Scientist: The target is a nitroreductase domain-containing protein from Actinomycetota: MSDADNLYSILSTTRSIRRISDKPVDDATLERVLQAAIWAPSGGNRQPWRIIAVRDRALKQKLGEIYAAEWAKYVEMNMKRVEGMPENIVEATRTGLAVGTRLAESLADVPVVIMFIHDPREVFVTDGNLGRTPVVGGASLYPAVQNLLLAARAEGLGGVLTTLISASEVKVRELLEIPEPWGVYAMVPLGHPMGKHGPLRRAPLSQMVKYDRWSD

The starting minibinder is: GKAEQLAILLFMMEVVEKLDPKHPDYDELKFLYNLYNYHFGAEDPDSPETVKNLDDIAQYFMEIFKKLKHLRFVAEKYAGQSEMIASVLQ

This is the structural model for those sequences.
């Protein structure tokens, strides 16, 4: 199988995995996955990330408590949004959230929780003065997370990128002894997937890609 | 089937893209599109629960859409790919 065939197989089958086995991830596999994360490009090669791989169960339990509080707010927001809609829509919303609730409640059982932190002094925000919420700051941060997820897929592992715990950055800094000014920008619960990765479902390329100029 | 689910996703996407954001149904239709898309991309897309959720969301979207006479042409575009969409035109 060619390098291209292997790459596209991984790209087209890497799902976000929220149902994660408690089976341990061995040191060598974890190291290869972490190595892939730090190969990500960044502006000026500043490498503004650091990674904390949390294996300790007591720390994962406390991370889970912090994350569950943020997850509960997210659930409350969604359930309030659907008040007054037909019951089957309310139920569709509730069941869509159930897998995330189970992950939040069982985070300590996930074999490793990867925390991505960033040095905001090394992140260049070129769209900061446009009068809309800037987005380019993540360009030097989230490619590392995607690299990690793709490498995990290649190793038979899976996980999910979540940013919800970042709302409790201060509590996470205190727990993991992260110094200021470092910020928390992603959490990836990682392990052996329960079930399988598989073909991704996306809208067709013609809806996403325009050539030369915008067109309807 | 899966082909119909994709047609419904594209239909919803185009309706939300073409609807005036100030329209009183805009926020609800956009929410339903996002919820549909969430289940469309789910970790277990073939589960009976996911299929039921997709159908339920689409039906409610169609009930609201029937009031959008000026966007009827969007349903006409996708009617050949979905009986649910085609039924809106009757």
């Amino acid at each position: 199988m060619s390098d291209a065939d292997n790459l596209y197989s991984i790209l087209s089958t890497t799902r976000s995995i929220r149902r994660i086995s408690d089976k341990p991830v061995d040191d060598a596999t974890l190291e290869r996955v972490l190595q892939a994360a730090i190969w990500a490009p960044s502006g000026g090669n500043r490498q503004p990330w650091r990674i904390i791989a949390v294996r300790d169960r007591a720390l994962k339990q406390k991370l889970g408590e912090i994350y569950a509080a943020e997850w509960a707010k997210y659930v409350e927001m969604n359930m309030k949004r659907v008040e007054g809609m037909p019951e089957n829509i309310v139920e569709a919303t509730r069941t869509g959230l159930a897998v995330g609730t189970r992950l939040a409640e069982s985070l300590a059982d996930v074999p490793v929780v990867i925390m991505f932190i960033h040095d905001p002094r090394e992140v260049f925000v070129t769209d900061g003065n446009l009068g809309r919420t800037p987005v380019v700051g993540g360009a030097s941060l989230y490619p590392a997370v995607q690299n990690l997820l793709l490498a995990a897929r290649a190793e038979g592992l899976g996980g999910v990128l979540t940013t919800l715990i970042s709302a409790s950055e201060v509590k996470v800094r205190e727990l993991l002894e992260i110094p200021e000014p470092w910020g928390v920008y992603a959490m990836v619960p990682l392990g052996h997937p329960m079930g399988k990765h598989g073909p991704l479902r996306r809208a067709p390329l013609s809806q996403m890609v325009k050539y030369d100029r915008w067109s309807d | 089937g899966k082909a119909e689910q994709l047609a419904i996703l594209l239909f919803m996407m185009e309706v939300v893209e073409k609807l005036d954001p100030k329209h009183p149904d805009y926020d609800e239709l956009k929410f339903l599109y996002n919820l549909y898309n969430y289940h469309f991309g789910a970790e277990d897309p073939d589960s009976p629960e996911t299929v039921k959720n997709l159908d339920d969301i689409a039906q409610y979207f169609m009930e609201i859409f029937k009031k959008l006479k000026h966007l009827r042409f969007v349903a006409e575009k996708y009617a050949g790919q979905s009986e649910m969409i085609a039924s809106v035109l009757q």

Nothing here rests on measurement; all structures and effects are predicted.

What does Met13→Trp in the binder's first helix do?

Colleague: Predicted binding is essentially unchanged, so the starting design remains the baseline. Methionine only grazes target Ala203, Gln207 and Met208. Tryptophan rests against Gln207, but that closer contact brings no evident benefit.

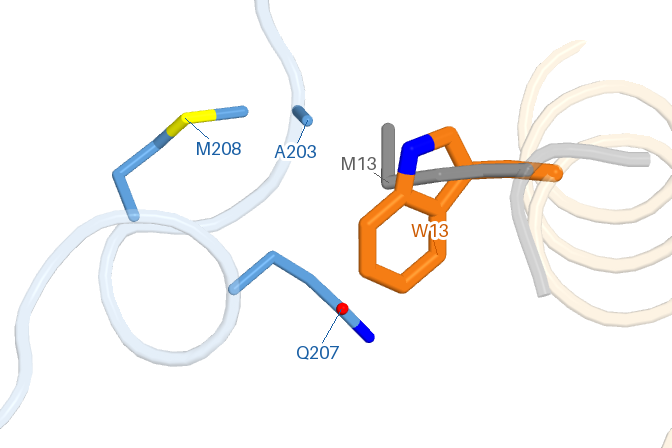
Met13→Trp, with the old side chain in gray, the new one in orange, and target Ala203, Gln207 and Met208 in blue. Throughout, dashed lines are the polar contacts of just the one model drawn; the text counts only contacts that most of the models share.

Scientist: What about Phe40→Ile + Asn53→Phe?

Colleague: Predicted affinity increases, and this mutant becomes the baseline. In the binder's third helix, Asn53 touches target Ala92 and hydrogen-bonds to Thr95. Phenylalanine gives up that bond but lies across target Glu91, Ala92 and Thr95. In the second helix, binder residue 40 contacts target Arg201 either way. Broader coverage of the target helix is a plausible cause, though the substitutions are not separated here.

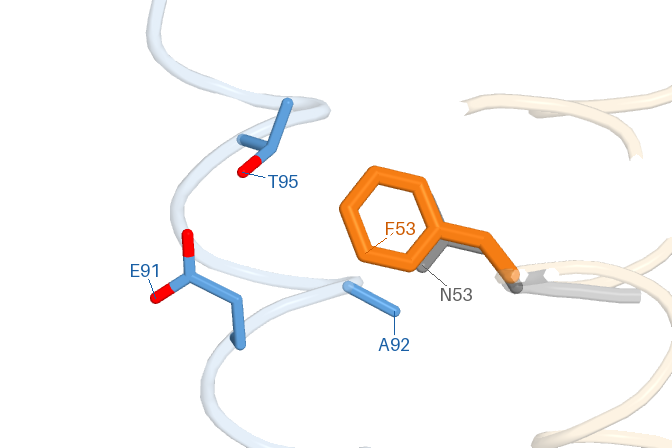
Asn53→Phe beside target Glu91, Ala92 and Thr95.

Scientist: And His39→Tyr, in the second helix?

Colleague: It ranks higher and is carried forward. Histidine hydrogen-bonds to the backbone of target Ala92. Tyrosine keeps that bond, reaches the backbone of target Gly96 as well, and presses against Ala92. Glycine leaves its backbone accessible, which probably suits a long aromatic side chain tipped with a hydroxyl.

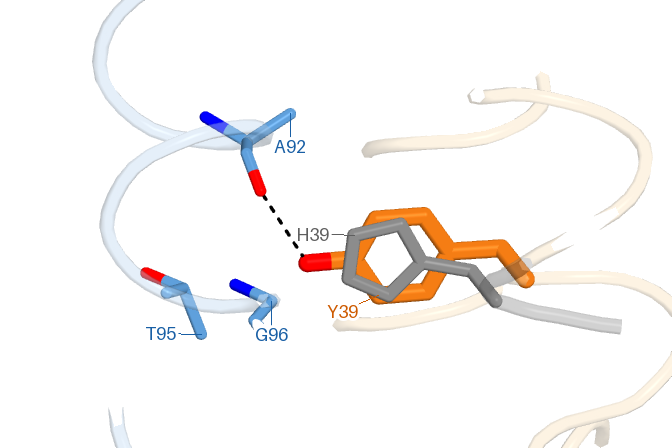
His39→Tyr beside target Ala92, Thr95 and Gly96.

Scientist: How does Leu32→Met + Ile40→Gln compare?

Colleague: The predicted effect is negative, so neither is kept. Binder Leu32, in the second helix, touches target Ile89, and methionine adds target Met85. Glutamine, however, loses most of isoleucine's contact with target Arg201. A polar amide may be a poorer partner for arginine's hydrocarbon stem, but either substitution could be responsible.

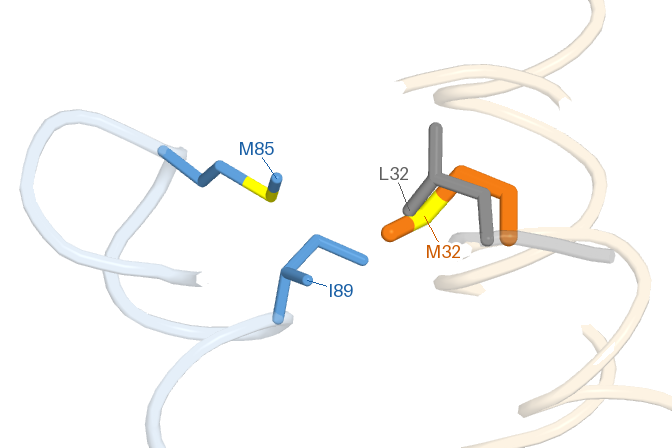
Leu32→Met with target Met85 and Ile89.

Scientist: What happens with Lys2→Trp + Phe53→Gln?

Colleague: Predicted affinity decreases. Near the binder's N-terminus, tryptophan leans on target Arg201, which lysine hardly reaches. Glutamine keeps target Ala92 but loses the ring's contacts with Glu91 and Thr95, and binder Leu6 comes away from target Pro204. These losses may outweigh whatever tryptophan adds.

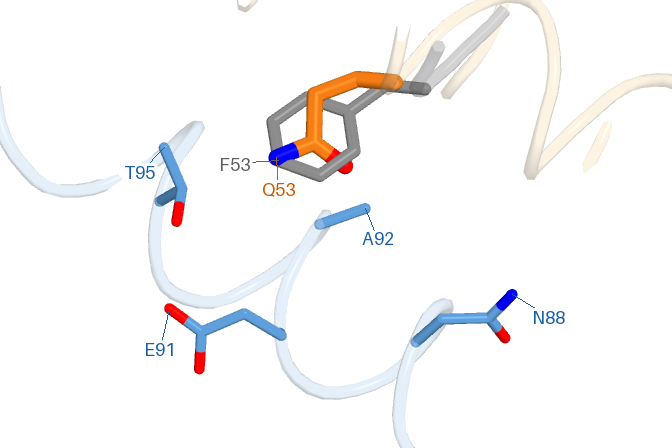
Phe53→Gln with target Asn88, Glu91, Ala92 and Thr95.

Scientist: And Glu17→Ser + Tyr39→Thr?

Colleague: Predicted binding is greatly reduced. Neither new residue holds a lasting contact with the target. Binder Glu17, in the first helix, only skims target Gln207 to begin with, whereas removing the tyrosine costs the backbone bonds to target Ala92 and Gly96. Binder Leu32 also loses target Ile89. Threonine has a hydroxyl, but is probably too short to place it where tyrosine does.

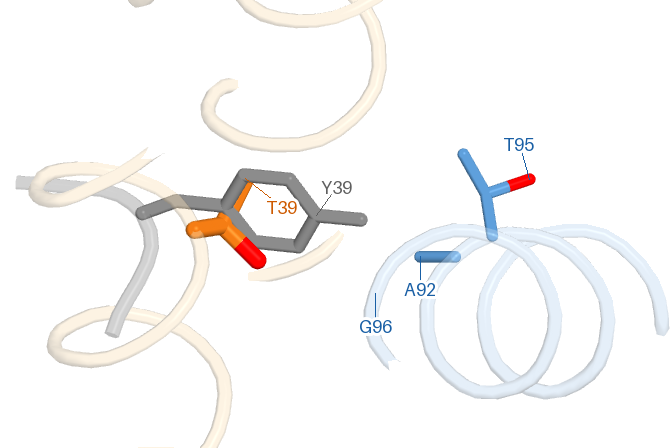
Tyr39→Thr near target Ala92, Thr95 and Gly96.

Scientist: What does Glu28→Asp + Ile40→Phe do?

Colleague: The pair is expected to enhance affinity, and it becomes the baseline. In the binder's second helix, aspartate keeps glutamate's contact with target Met85 and adds a salt bridge to target Arg81, to which the backbone of binder Asp27 now bonds too. The restored Phe40 lies against target Arg201, as isoleucine does, and also bonds to it through its own backbone. Either site could supply the gain.

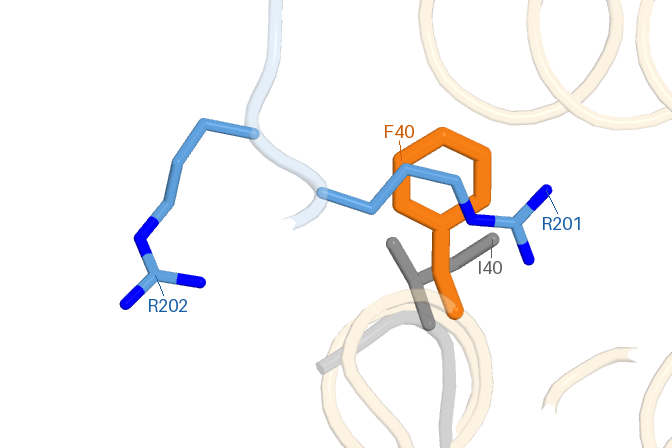
Ile40→Phe beside target Arg201 and Arg202.

Scientist: How about Leu10→Thr, in the first helix?

Colleague: It ranks about level with the baseline and is not kept. Both side chains touch target Pro204 and Gln207, so this spot seems to accept a smaller, more polar residue.

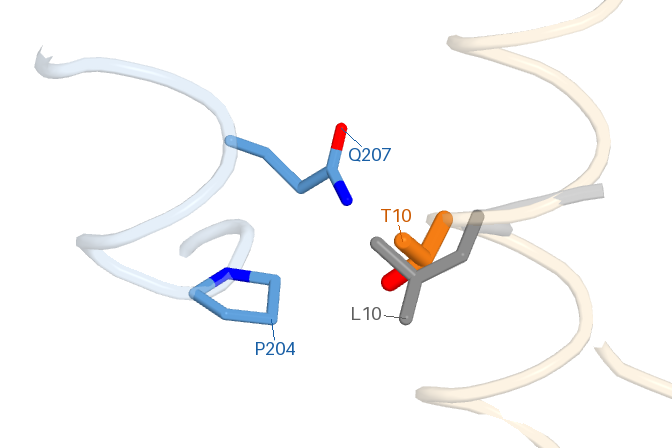
Leu10→Thr with target Pro204 and Gln207.

Scientist: And Phe40→Tyr + Phe53→Asn?

Colleague: This mutant ranks lower. Tyrosine preserves both the packing and the backbone bond with target Arg201. Asparagine touches only target Ala92, giving up Glu91 and Thr95, so the contacts point toward binder position 53.

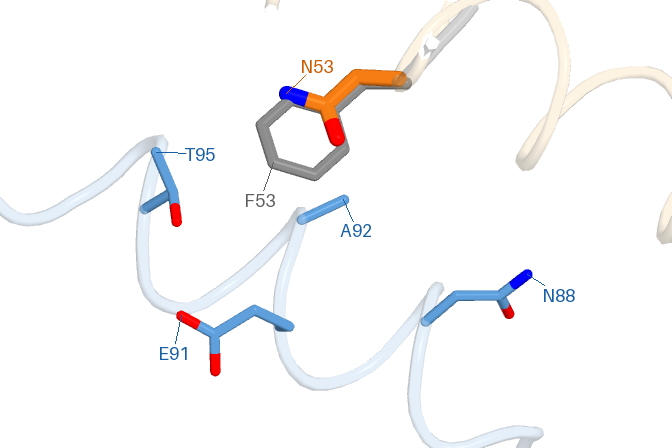
Phe53→Asn near target Asn88, Glu91, Ala92 and Thr95.

Scientist: What does Phe40→Tyr do alone?

Colleague: Predicted affinity stays about the same, and phenylalanine remains. Both residues engage target Arg201 alike, so the hydroxyl appears to add little. This also suggests that Phe53→Asn causes the previous mutant's decline.

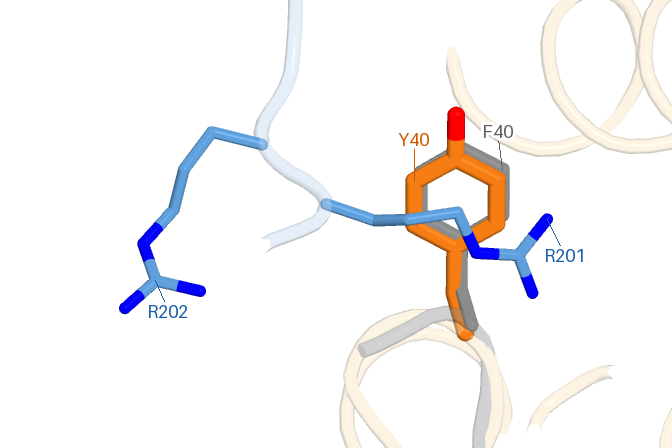
Phe40→Tyr with target Arg201 and Arg202.

Scientist: What about Leu10→Val?

Colleague: The predicted effect is neutral, leaving the baseline as it is. Valine retains leucine's contacts with target Pro204 and Gln207. Together with threonine, it suggests that leucine's extra bulk matters little here.

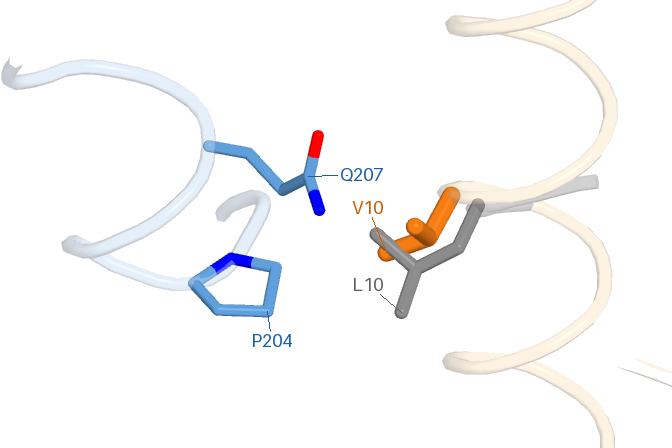
Leu10→Val beside target Pro204 and Gln207.

Scientist: How does Gly41→Pro + Ile57→Met fare?

Colleague: It is expected to reduce affinity. At the end of the binder's second helix, proline keeps glycine's backbone bond to target Arg15 and adds contact with target Arg201. However, binder Glu43, in the following loop, loses target Gly195 and Lys196. Binder residue 57, in the third helix, only brushes the target in either form. Proline's rigid backbone may shift the loop, although methionine cannot be ruled out.

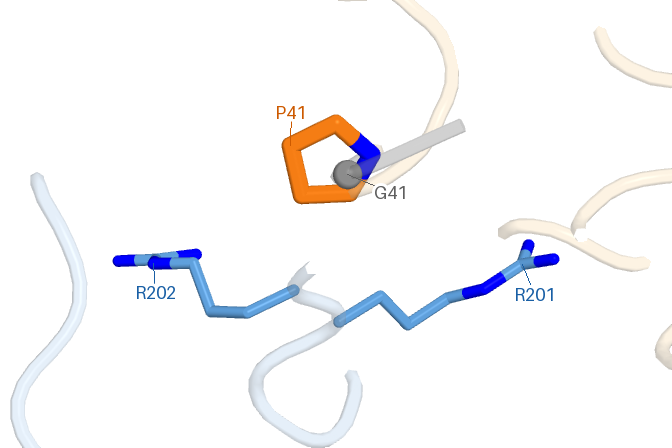
Gly41→Pro near target Arg201 and Arg202.

Scientist: And Phe31→Val + Phe40→Gln?

Colleague: Predicted binding is reduced. Binder Phe31, in the second helix, spans target Arg81, Val82 and Met85, and the smaller valine misses Val82. Glutamine loses the backbone bond and most of the packing with target Arg201. Removing either ring could account for the decline.

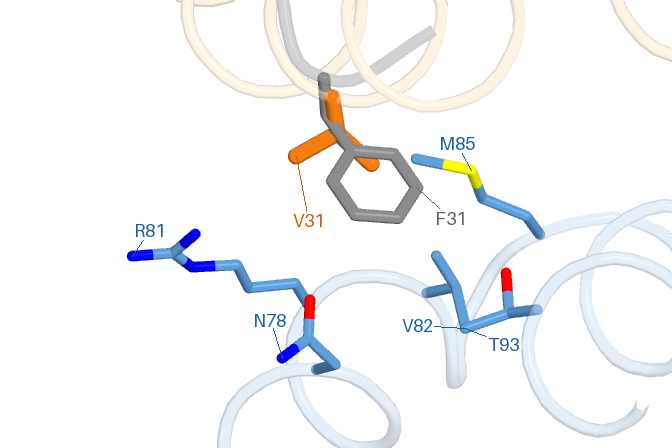
Phe31→Val with target Asn78, Arg81, Val82, Met85 and Thr93.

Scientist: What happens with Lys52→His + Phe53→Leu?

Colleague: Predicted affinity decreases. Binder Lys52 makes only glancing contact with target Asn88 and Glu91, and histidine makes none that persists. Leucine reaches target Ala92 but not Glu91 or Thr95. If position 53 is the cause, hydrophobicity alone is insufficient, and the ring's breadth matters.

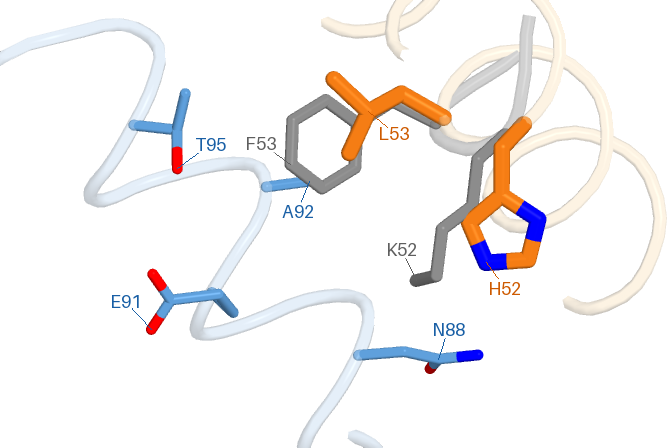
Lys52→His + Phe53→Leu beside target Asn88, Glu91, Ala92 and Thr95.

Scientist: How about Pro45→Asp, in the binder's loop?

Colleague: Predicted binding is about unchanged, so proline stays. Aspartate forms a salt bridge with target Arg201, which proline scarcely meets. Meanwhile, binder Phe40 loses its backbone bond to that arginine, and binder Lys2 brings a like charge close to it. The gain and the costs may cancel.

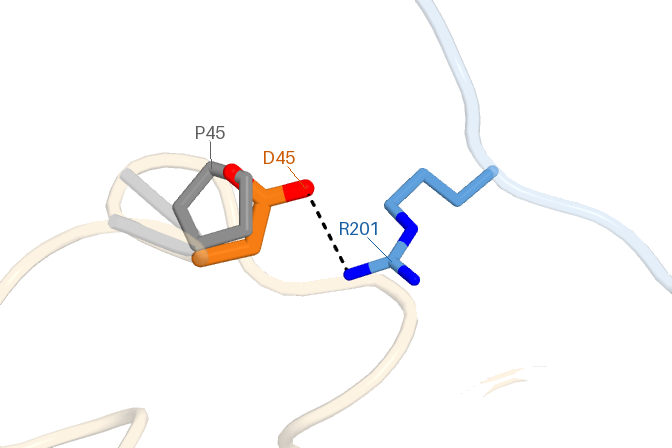
Pro45→Asp with target Arg201.

Scientist: And Phe40→Tyr + Glu43→Asp?

Colleague: The mutant ranks alongside the baseline and does not replace it. Tyrosine again preserves the contacts with target Arg201. Binder Glu43 forms a salt bridge with target Arg19, touches Gly195 and Lys196, and bonds to the latter's backbone. The shorter aspartate pairs with target Arg15 instead, apparently an even trade.

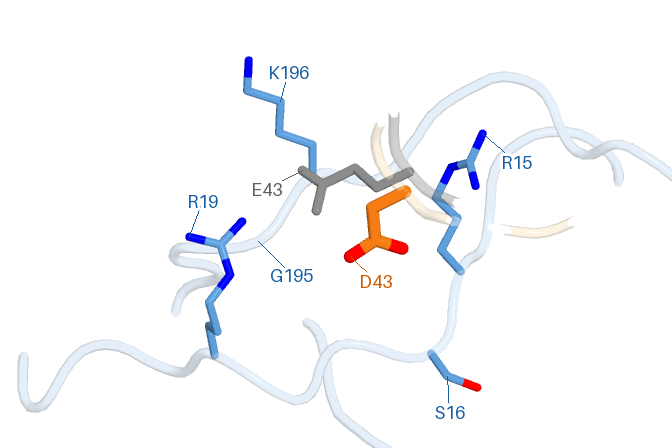
Glu43→Asp near target Arg15, Ser16, Arg19, Gly195 and Lys196.

Scientist: What does Tyr39→Ser + Gly41→Asp do?

Colleague: The predicted effect is strongly negative. Aspartate keeps glycine's backbone bond to target Arg15, adds salt bridges with target Arg15 and Arg202, and contacts Arg201. Serine, though, loses tyrosine's hold on target Ala92 and Gly96. Binder Tyr38 also lets go of Gly96, and binder Leu32 of target Ile89. The resemblance to the mutant carrying Tyr39→Thr suggests that losing the tyrosine dominates, although neither mutant isolates it.

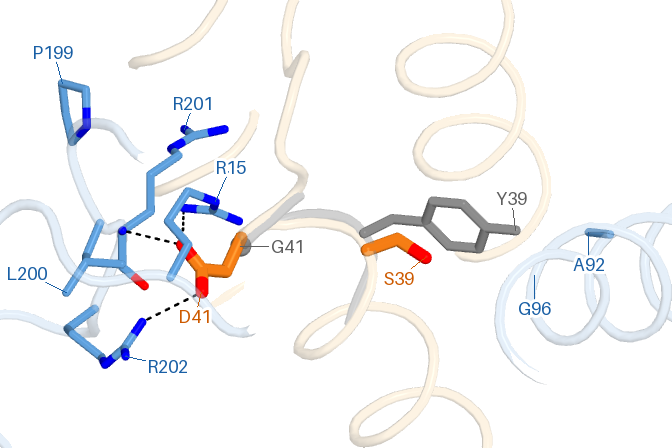
Tyr39→Ser + Gly41→Asp with target Arg15, Ala92, Gly96, Arg201 and Arg202.

Scientist: Which design is best overall?

Colleague: The baseline carrying Glu28→Asp + His39→Tyr + Asn53→Phe, with position 40 back at phenylalanine. It ranks far higher than the start, and its interface is predicted with confidence. Its sequence is: GKAEQLAILLFMMEVVEKLDPKHPDYDDLKFLYNLYNYYFGAEDPDSPETVKFLDDIAQYFMEIFKKLKHLRFVAEKYAGQSEMIASVLQ

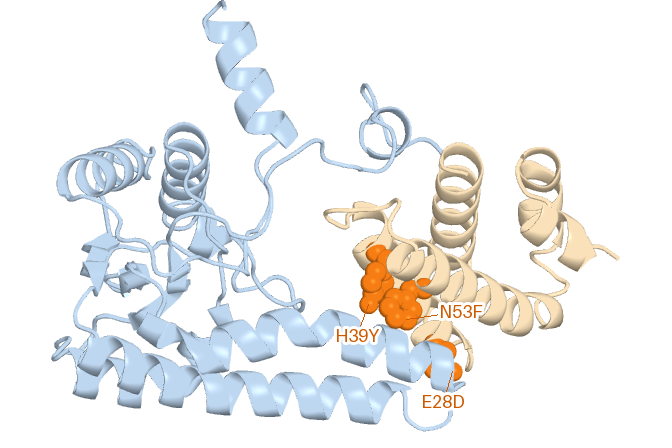
The whole final complex, with the target in pale blue, the binder in pale orange and the side chains that differ from the start as orange spheres.

Scientist: So what does this target want from a binder?

Colleague: The predictions favor aromatic side chains against the target helix around Ala92. The clearest case is tyrosine at binder position 39, which bonds to the backbone of target Ala92 and Gly96, with binder Tyr38 alongside. Phenylalanine is favored at position 53, where it covers target Glu91, Ala92 and Thr95.

Around target Arg81 and Met85, the best design places an acid, Asp28, and a ring, Phe31, though the evidence for both comes from paired substitutions. Against target Arg201, phenylalanine and tyrosine serve about equally at binder position 40. Either acid at position 43 finds a target arginine, and positions 10 and 13 tolerate the substitutions tried.

Above all, the predictions argue against short polar residues at binder position 39, even with new salt bridges nearby. Mutants with asparagine, glutamine or leucine at 53, glutamine at 40, or proline at 41 also rank lower, each alongside another substitution. An added contact is best judged together with the contacts it displaces.